The target was the U6 snRNA-associated Sm-like protein LSm6.

Target sequence: MSLRKQTPSDFLKQIIGRPVVVKLNSGVDYRGVLACLDGYMNIALEQTEEYVNGQLKNKYGDAFIRGNNVLYISTQKRRM

Starting nanobody, numbered sequentially along the chain: QVQLVESGGGLVQAGGSLRLSCAASESTSSIDTMGWFRQAPGPEREFVATIIWSDGSTYYRNSVKGRFTISRDNAKNTVYLQMNNMKPEDTAVYYCAAARRLRGSPPAPFIYWGQGTQVTVSS

Backbone model:
């Protein structure tokens, strides 16, 4: 028995399978469903959309993003 | 252009195992990662697993971790998907896919696709 403790690793596990925004060092955003994320920010996204200055520029479908390009990952607001 | 050919699909009992193979017809030197997607009867194709060609790192959809293993044979330009403890929800057409590294483009989109191989898990 232990007190519940939330680590950074626990947070990352909670966002797998959820809609996310991946911000790259270039300033470009990718939106999609997070399929895989590791501790070096390597990312597999489903239904990937590229946004530049708030505008949808490309749809890549399924894509892999190397972690060295990633500035941060955040969740999208759910729509229900 | 890289052509991908899957094999090894079929019917398997729940709890059973199946191994898929995907051979690339040409050199994989421009390939960033190769992996597997699946599409069940219904709306969307989903990511299953991928392996990074340069260093062998593997990534899995959460629902298959611990049950599925992706591996590669560089000499044969082939990736494998070992599927263990299979469940009825694993029933789908499985597609091999390869992501090409594009100059100046940080995402590696999966642009090469096989024709798919049916996997059916009977309950």
């Amino acid at each position: 028995m232990s007190l519940r403790k939330q680590t950074p690793s626990d947070f990352l596990k909670q966002i797998i399978g959820r809609p996310v925004v991946v911000k790259l060092n270039s300033g470009v955003d990718y939106r999609g469903v997070l399929a895989c994320l590791d501790g070096y920010m390597n990312i597999a996204l489903e239904q990937t959309e590229e946004y530049v200055n708030g505008q949808l520029k490309n749809k890549y479908g399924d894509a892999f993003i190397r972690g060295n390009n990633v500035l941060y990952i955040s969740t999208q607001k759910r729509r229900m | 252009q890289v052509q991908l050919v899957e094999s090894g699909g079929g019917l398997v009992q729940a709890g059973g195992s199946l191994r898929l193979s995907c051979a690339a017809s040409e050199s994989t030197s421009s390939i960033d990662t190769m992996g597997w997607f699946r599409q069940a009867p219904g709306p969307e194709r989903e990511f299953v697993a991928t392996i990074i060609w340069s260093d062998g790192s593997t990534y899995y959809r959460n629902s298959v971790k611990g049950r599925f293993t992706i591996s590669r044979d560089n000499a044969k330009n082939t990736v494998y998907l070992q599927m263990n403890n299979m469940k009825p929800e694993d029933t789908a057409v499985y597609y091999c896919a390869a992501a090409r590294r594009l100059r100046g483009s940080p995402p590696a989109p999966f642009i090469y696709w096989g024709q798919g191989t049916q996997v059916t898990v009977s309950s």

Every structure and every change in binding described here was computed rather than measured.

The first mutant carried I52S, in the binder's CDR2, where isoleucine had rested against target F64. The predicted effect was weaker binding, so the starting design remained the current lead. The mutant could not be placed reliably on the target, but a small, polar serine probably gave the phenyl ring less hydrophobic cover.

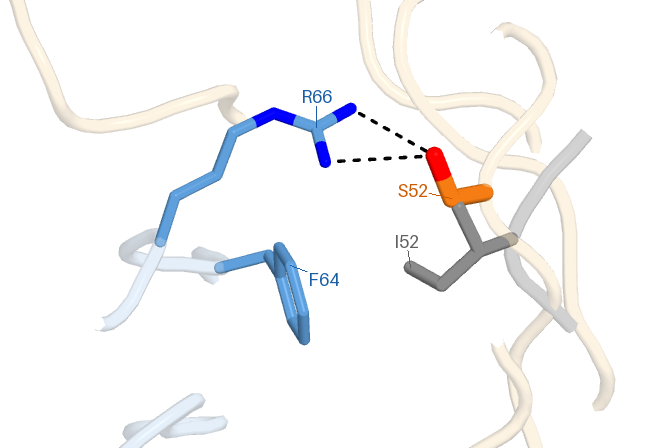
I52S beside target F64 and R66, with the old side chain in gray, the new one in orange and target residues in blue. The close-ups each come from a single predicted structure, whose polar contacts are dashed; only those that persist from model to model count as bonds in the text.

F110M changed a CDR3 residue that had packed against target D62 and A63 and shared a backbone-to-backbone hydrogen bond with D62. Predicted affinity was far lower than the current lead's, and the swap was dropped. No dependable pose emerged. Methionine is also hydrophobic, which suggested that the flat, rigid shape of the ring mattered.

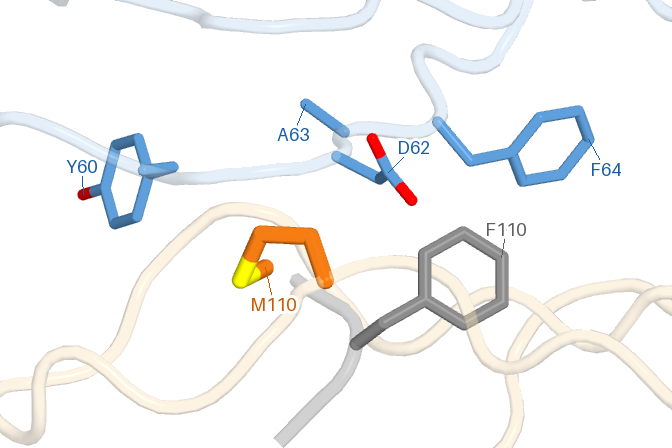
F110M with target Y60, D62, A63 and F64.

In CDR1, D32G removed an aspartate that had formed a salt bridge with target R66. The prediction flagged a possible loss of affinity, and D32 stayed. The mutant's binding geometry was uncertain. Losing the charge pair was one plausible cause, and the flexibility that glycine adds to a loop was another.

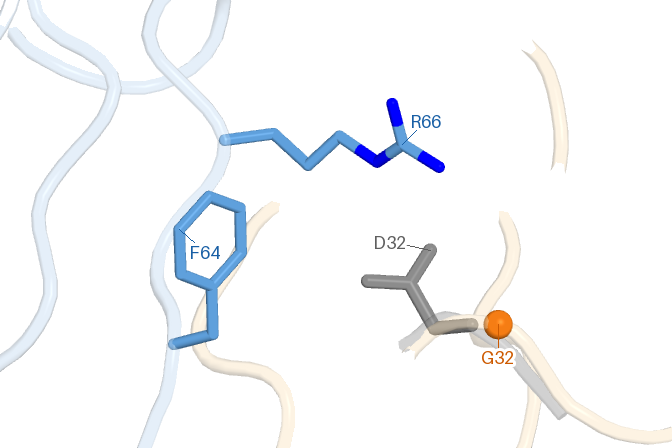
D32G laid onto the earlier design's pose, near target F64 and R66.

F110I replaced the CDR3 ring that lay against target D62 and A63. When it was introduced into the current lead, modelled binding was greatly weakened, and it was not kept. The new contacts could not be assigned. Isoleucine branches close to the backbone and presumably could not fill the space as phenylalanine had.

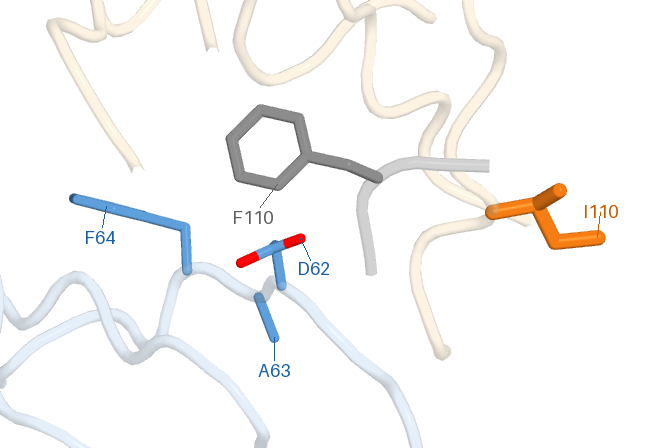
F110I overlaid on the earlier pose, with target D62, A63 and F64.

F110P put proline at the same position, where the binder's main chain had bonded to that of target D62. The expected effect was much weaker binding, so the current lead stood. There was no trustworthy model of the complex. Proline lacks both an aromatic ring and a backbone NH, so it may have disturbed packing and backbone pairing together.

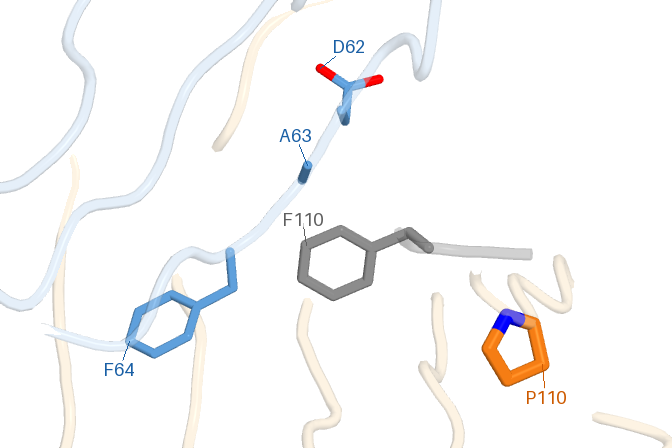
F110P superimposed on the earlier pose, beside target D62, A63 and F64.

A108L enlarged a CDR3 alanine whose contact had been a backbone-to-backbone hydrogen bond with target F64. Predicted affinity was higher, and this mutant became the current lead. Leucine kept the hydrogen bond and also packed against F64, so the gain probably came from burying more nonpolar surface.

The surroundings shifted too. Binder I52 now touched target R66, binder L102 reached target Y60, and the salt bridge to R66 passed from binder D32 to D55. Binder T33 lost contact with target F64, as did binder F47 with target A35.

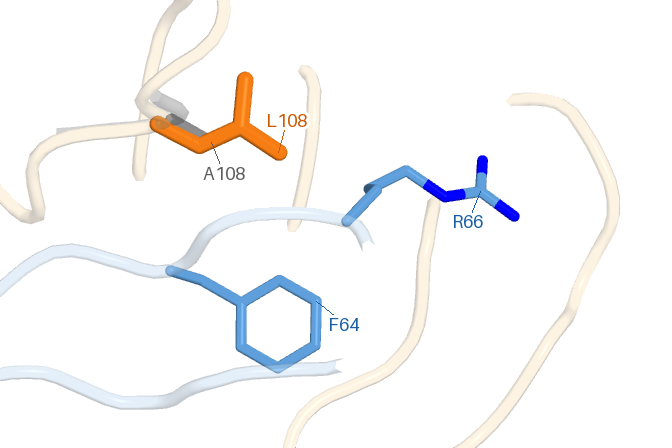
A108L with target F64 and R66.

The next mutant added S54F and S57L, both in CDR2, to the A108L design. S54 had made no lasting contact with the target, and S57 had only grazed target R66. The pair was flagged for a possible loss of predicted affinity and was discarded. Neither new side chain found a steady partner on the target. The contacts did not explain the loss, and neither swap could be singled out.

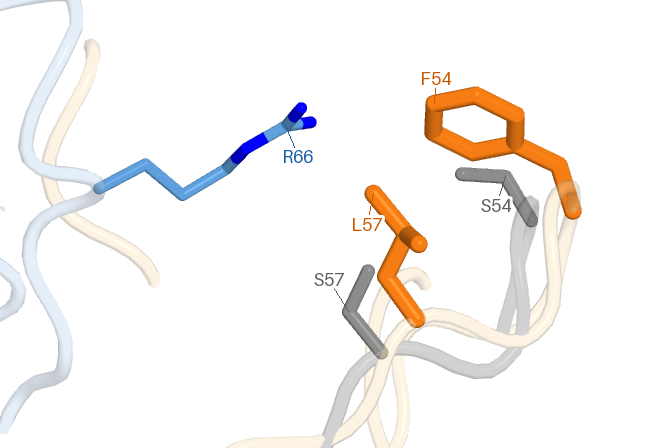
S54F and S57L, shown with target R66.

P107Y and F110P came together in CDR3. In the current lead, P107 had nestled against target Y30, Y60 and I65, while F110 had bonded to the backbone of target D62 and touched D62, A63 and F64. With both swaps introduced, computed binding was greatly weakened, and neither was retained. The pose was unresolved. F110P alone had been very damaging earlier, so this result said little about tyrosine at 107.

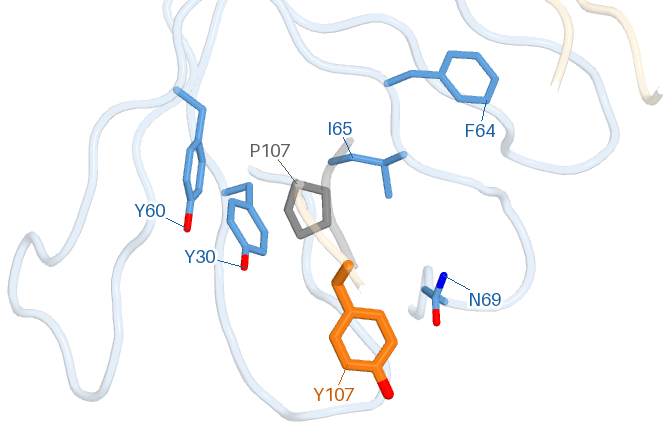
P107Y laid onto the earlier pose, among target Y30, Y60, F64, I65 and N69.

P107H and P109R replaced two CDR3 prolines. Both had touched target Y60, and P107 had also met Y30 and I65. The predicted effect was far weaker binding, which left the current lead in place. No reliable complex was obtained. Larger, polar side chains may have suited this aromatic patch poorly, or the loop may have lost rigidity, but the two swaps could not be separated.

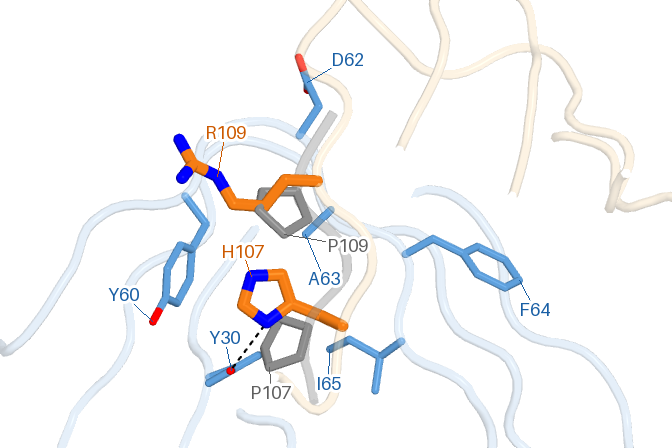
P107H and P109R with target Y30, Y60 and the stretch from D62 to I65.

Y59K changed a CDR2 tyrosine that had packed against target N42 and F64 and hydrogen-bonded to target R66. Expected affinity was far lower than the current lead's, and the mutant was set aside. Where the lysine would sit remained unclear. It may have given up the ring's packing while bringing a positive charge close to that of R66.

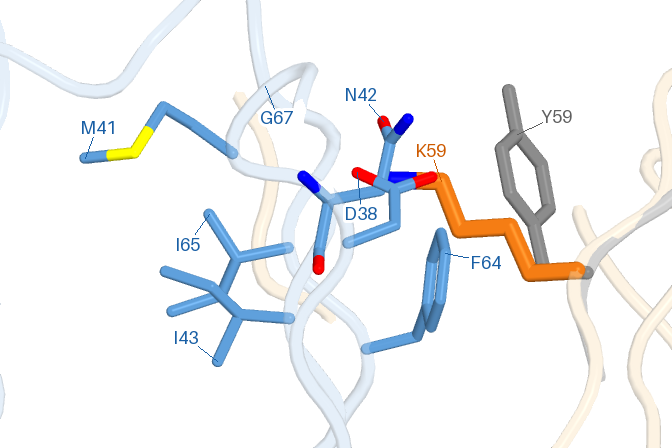
Y59K overlaid on the earlier pose, with target residues including D38, N42 and F64.

F110P was then tried alone in the A108L background, removing the ring that met target D62, A63 and F64. The calculation flagged a possible large loss of affinity, and F110 was retained. Again the binder had no well-defined placement. The extra packing from nearby L108 apparently could not make up for proline here.

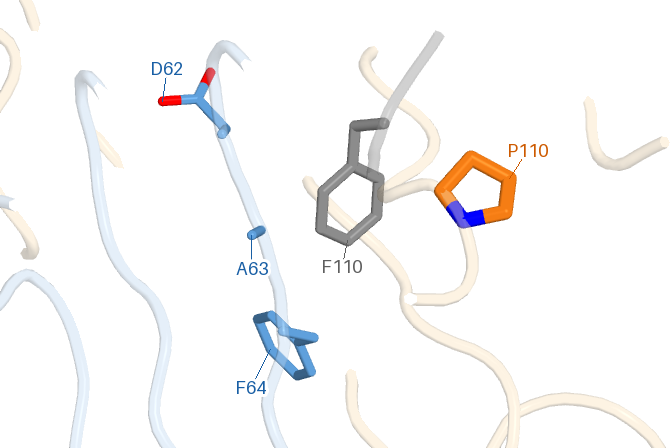
F110P beside target D62, A63 and F64.

F110T exchanged the same ring, with its contacts from target D62 to F64, for a small polar side chain. When it entered the current lead, predicted binding was sharply weakened, and it was dropped. No contacts could be read with confidence. With methionine, isoleucine, proline and threonine all faring badly, the simplest inference was that this site needed phenylalanine's size and flat shape.

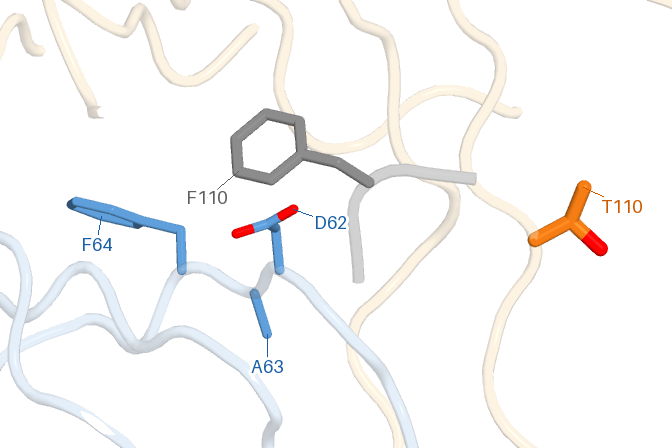
F110T superimposed on the earlier pose, with target D62, A63 and F64.

Y59S shortened the CDR2 residue that had touched target N42, F64 and R66. The computed effect was much weaker binding, and the current lead was unchanged. Serine touched only target C36. Elsewhere, binder T33 and F47 regained target F64 and A35, respectively, and the salt bridge to R66 returned from binder D55 to D32. Those shifts seemingly did not offset the loss of the tyrosine's packing and hydrogen bond.

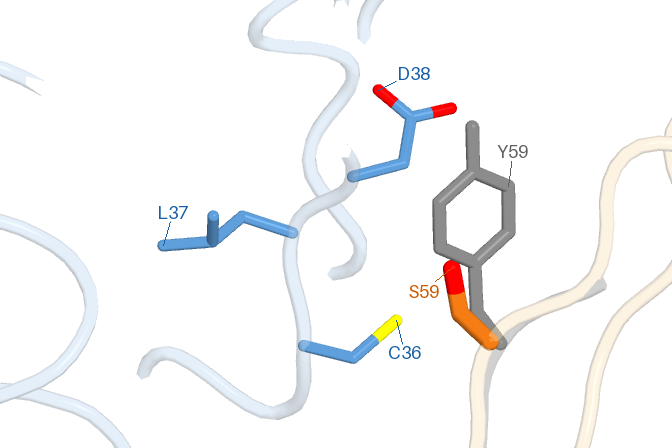
Y59S near target C36, L37 and D38, with the old binder laid onto the new pose.

I52T in CDR2 was combined with F110I in CDR3. I52 had leaned on target F64 and R66, and F110 on target D62, A63 and F64. Modelled affinity was far below the current lead's, so both swaps were discarded. No convincing pose was found. Given its earlier result, F110I could have accounted for the loss, leaving the role of I52T unknown.

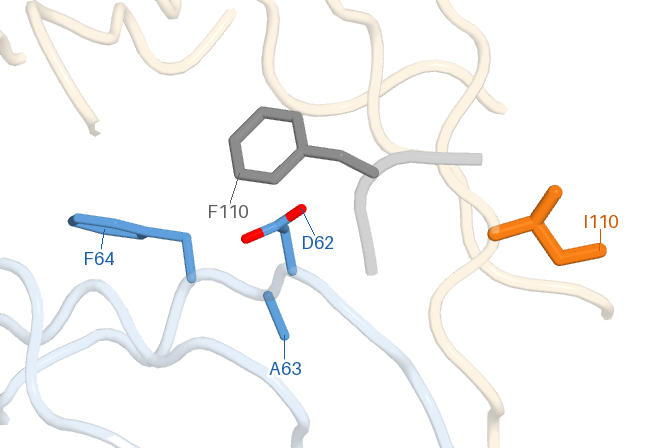
F110I from the double mutant, laid onto the earlier pose beside target D62, A63 and F64.

Y59T in CDR2 was paired with P107L in CDR3. Y59 had contacted target N42, F64 and R66, and P107 had contacted target Y30, Y60 and I65. The prediction flagged a possible affinity gain, and both swaps joined A108L in the current lead.

Threonine hydrogen-bonded to target D38. Leucine kept the proline's partners and also reached target T48 and A63, while binder D32 took over the salt bridge to target R66 from D55. Leucine may have filled a largely nonpolar patch more fully, and threonine made a bond that serine at 59 had not. Neither swap was tested alone, so the credit belonged to the pair.

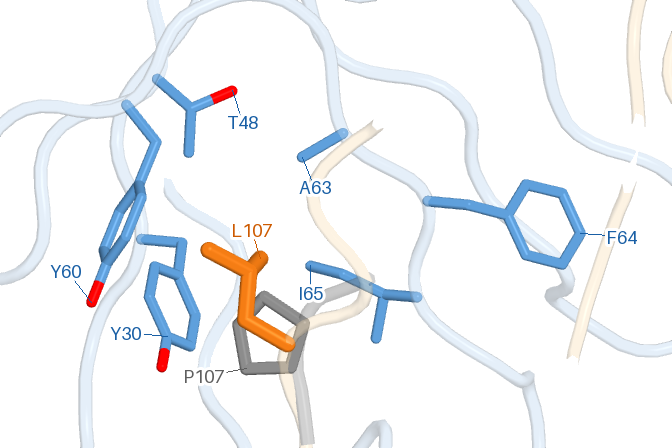
P107L among target Y30, T48, Y60, A63, F64 and I65.

P109I replaced the CDR3 proline that lay against target Y60. When it was introduced into the current lead, expected binding was greatly weakened, and proline stayed. The mutant's position on the target was uncertain. Since isoleucine is also nonpolar, proline's backbone constraint or its compact fit against the tyrosine ring probably mattered more than hydrophobicity alone.

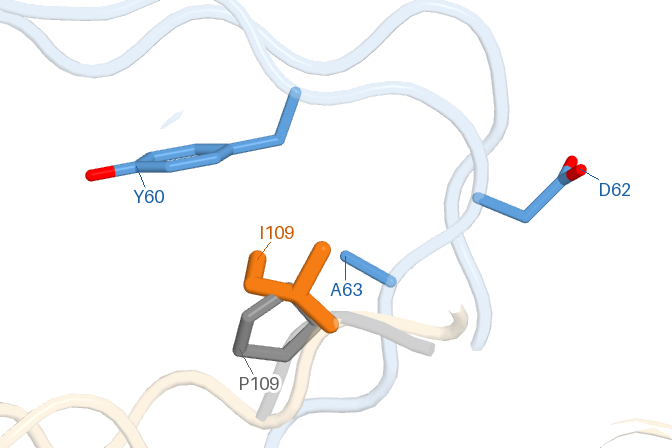
P109I with target Y60, D62 and A63.

P106A replaced another CDR3 proline, which had touched target L24 and N69. The predicted effect was stronger binding, and the mutant became the current lead. Alanine kept the contact with N69 and lost the one with L24, so its own contacts did not explain the gain. A less constrained backbone may have let the neighbouring loop residues settle better.

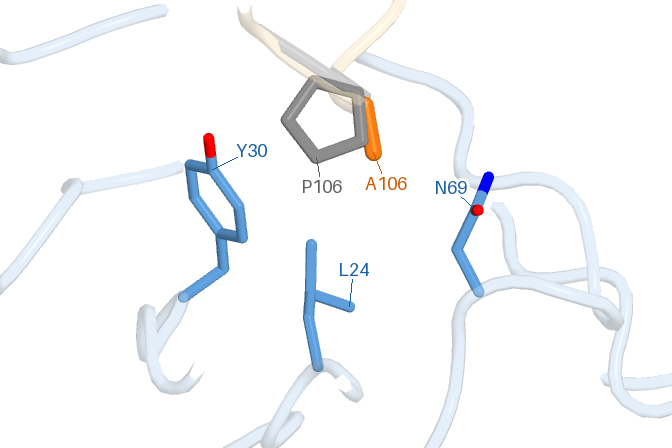
P106A with target L24, Y30 and N69.

That mutant was the best design overall. It carried Y59T, P106A, P107L and A108L, and it was predicted to bind far better than the starting nanobody, with a confidently modelled interface.

Final sequence: QVQLVESGGGLVQAGGSLRLSCAASESTSSIDTMGWFRQAPGPEREFVATIIWSDGSTTYRNSVKGRFTISRDNAKNTVYLQMNNMKPEDTAVYYCAAARRLRGSALLPFIYWGQGTQVTVSS

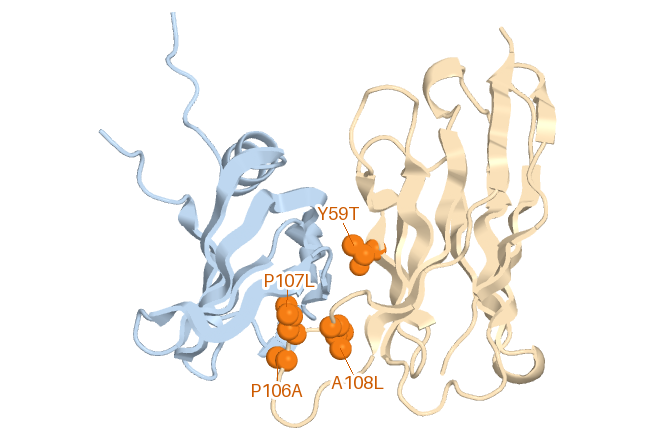
The whole final complex, with the target in pale blue, the binder in pale orange and the side chains that differ from the start as orange spheres.

Taken together, the predictions favored a binder whose CDR3 paired with the target backbone, position 108 with target F64 and position 110 with target D62. Around that pairing they favored phenylalanine at 110, proline at 109 against target Y60, and leucine over alanine at 108 to cover F64. Alanine was preferred to proline at 106. Leucine at 107, in the patch around target Y30, Y60 and I65, was favored jointly with threonine at 59, a hydrogen-bond partner for target D38.

The rest of the final model combined packing with charge pairing. Binder T33, T50 and a hydrophobic I52 surrounded target F64, while the acidic D32 and D55 both paired with target R66. Binder L102 touched target Y60, and binder S105 hydrogen-bonded to target Y30. In the binder's framework, which was never varied, R45 formed a salt bridge with target D62, F37 and W113 packed against that same residue, and F47 covered target C36 and A44.

The predictions weighed most heavily against replacing binder F110 or P109, and against lysine or serine at 59. They also disfavored serine at 52, glycine in place of the acid at 32, and bulky hydrophobic side chains introduced together at 54 and 57, where they found no steady partner on the target.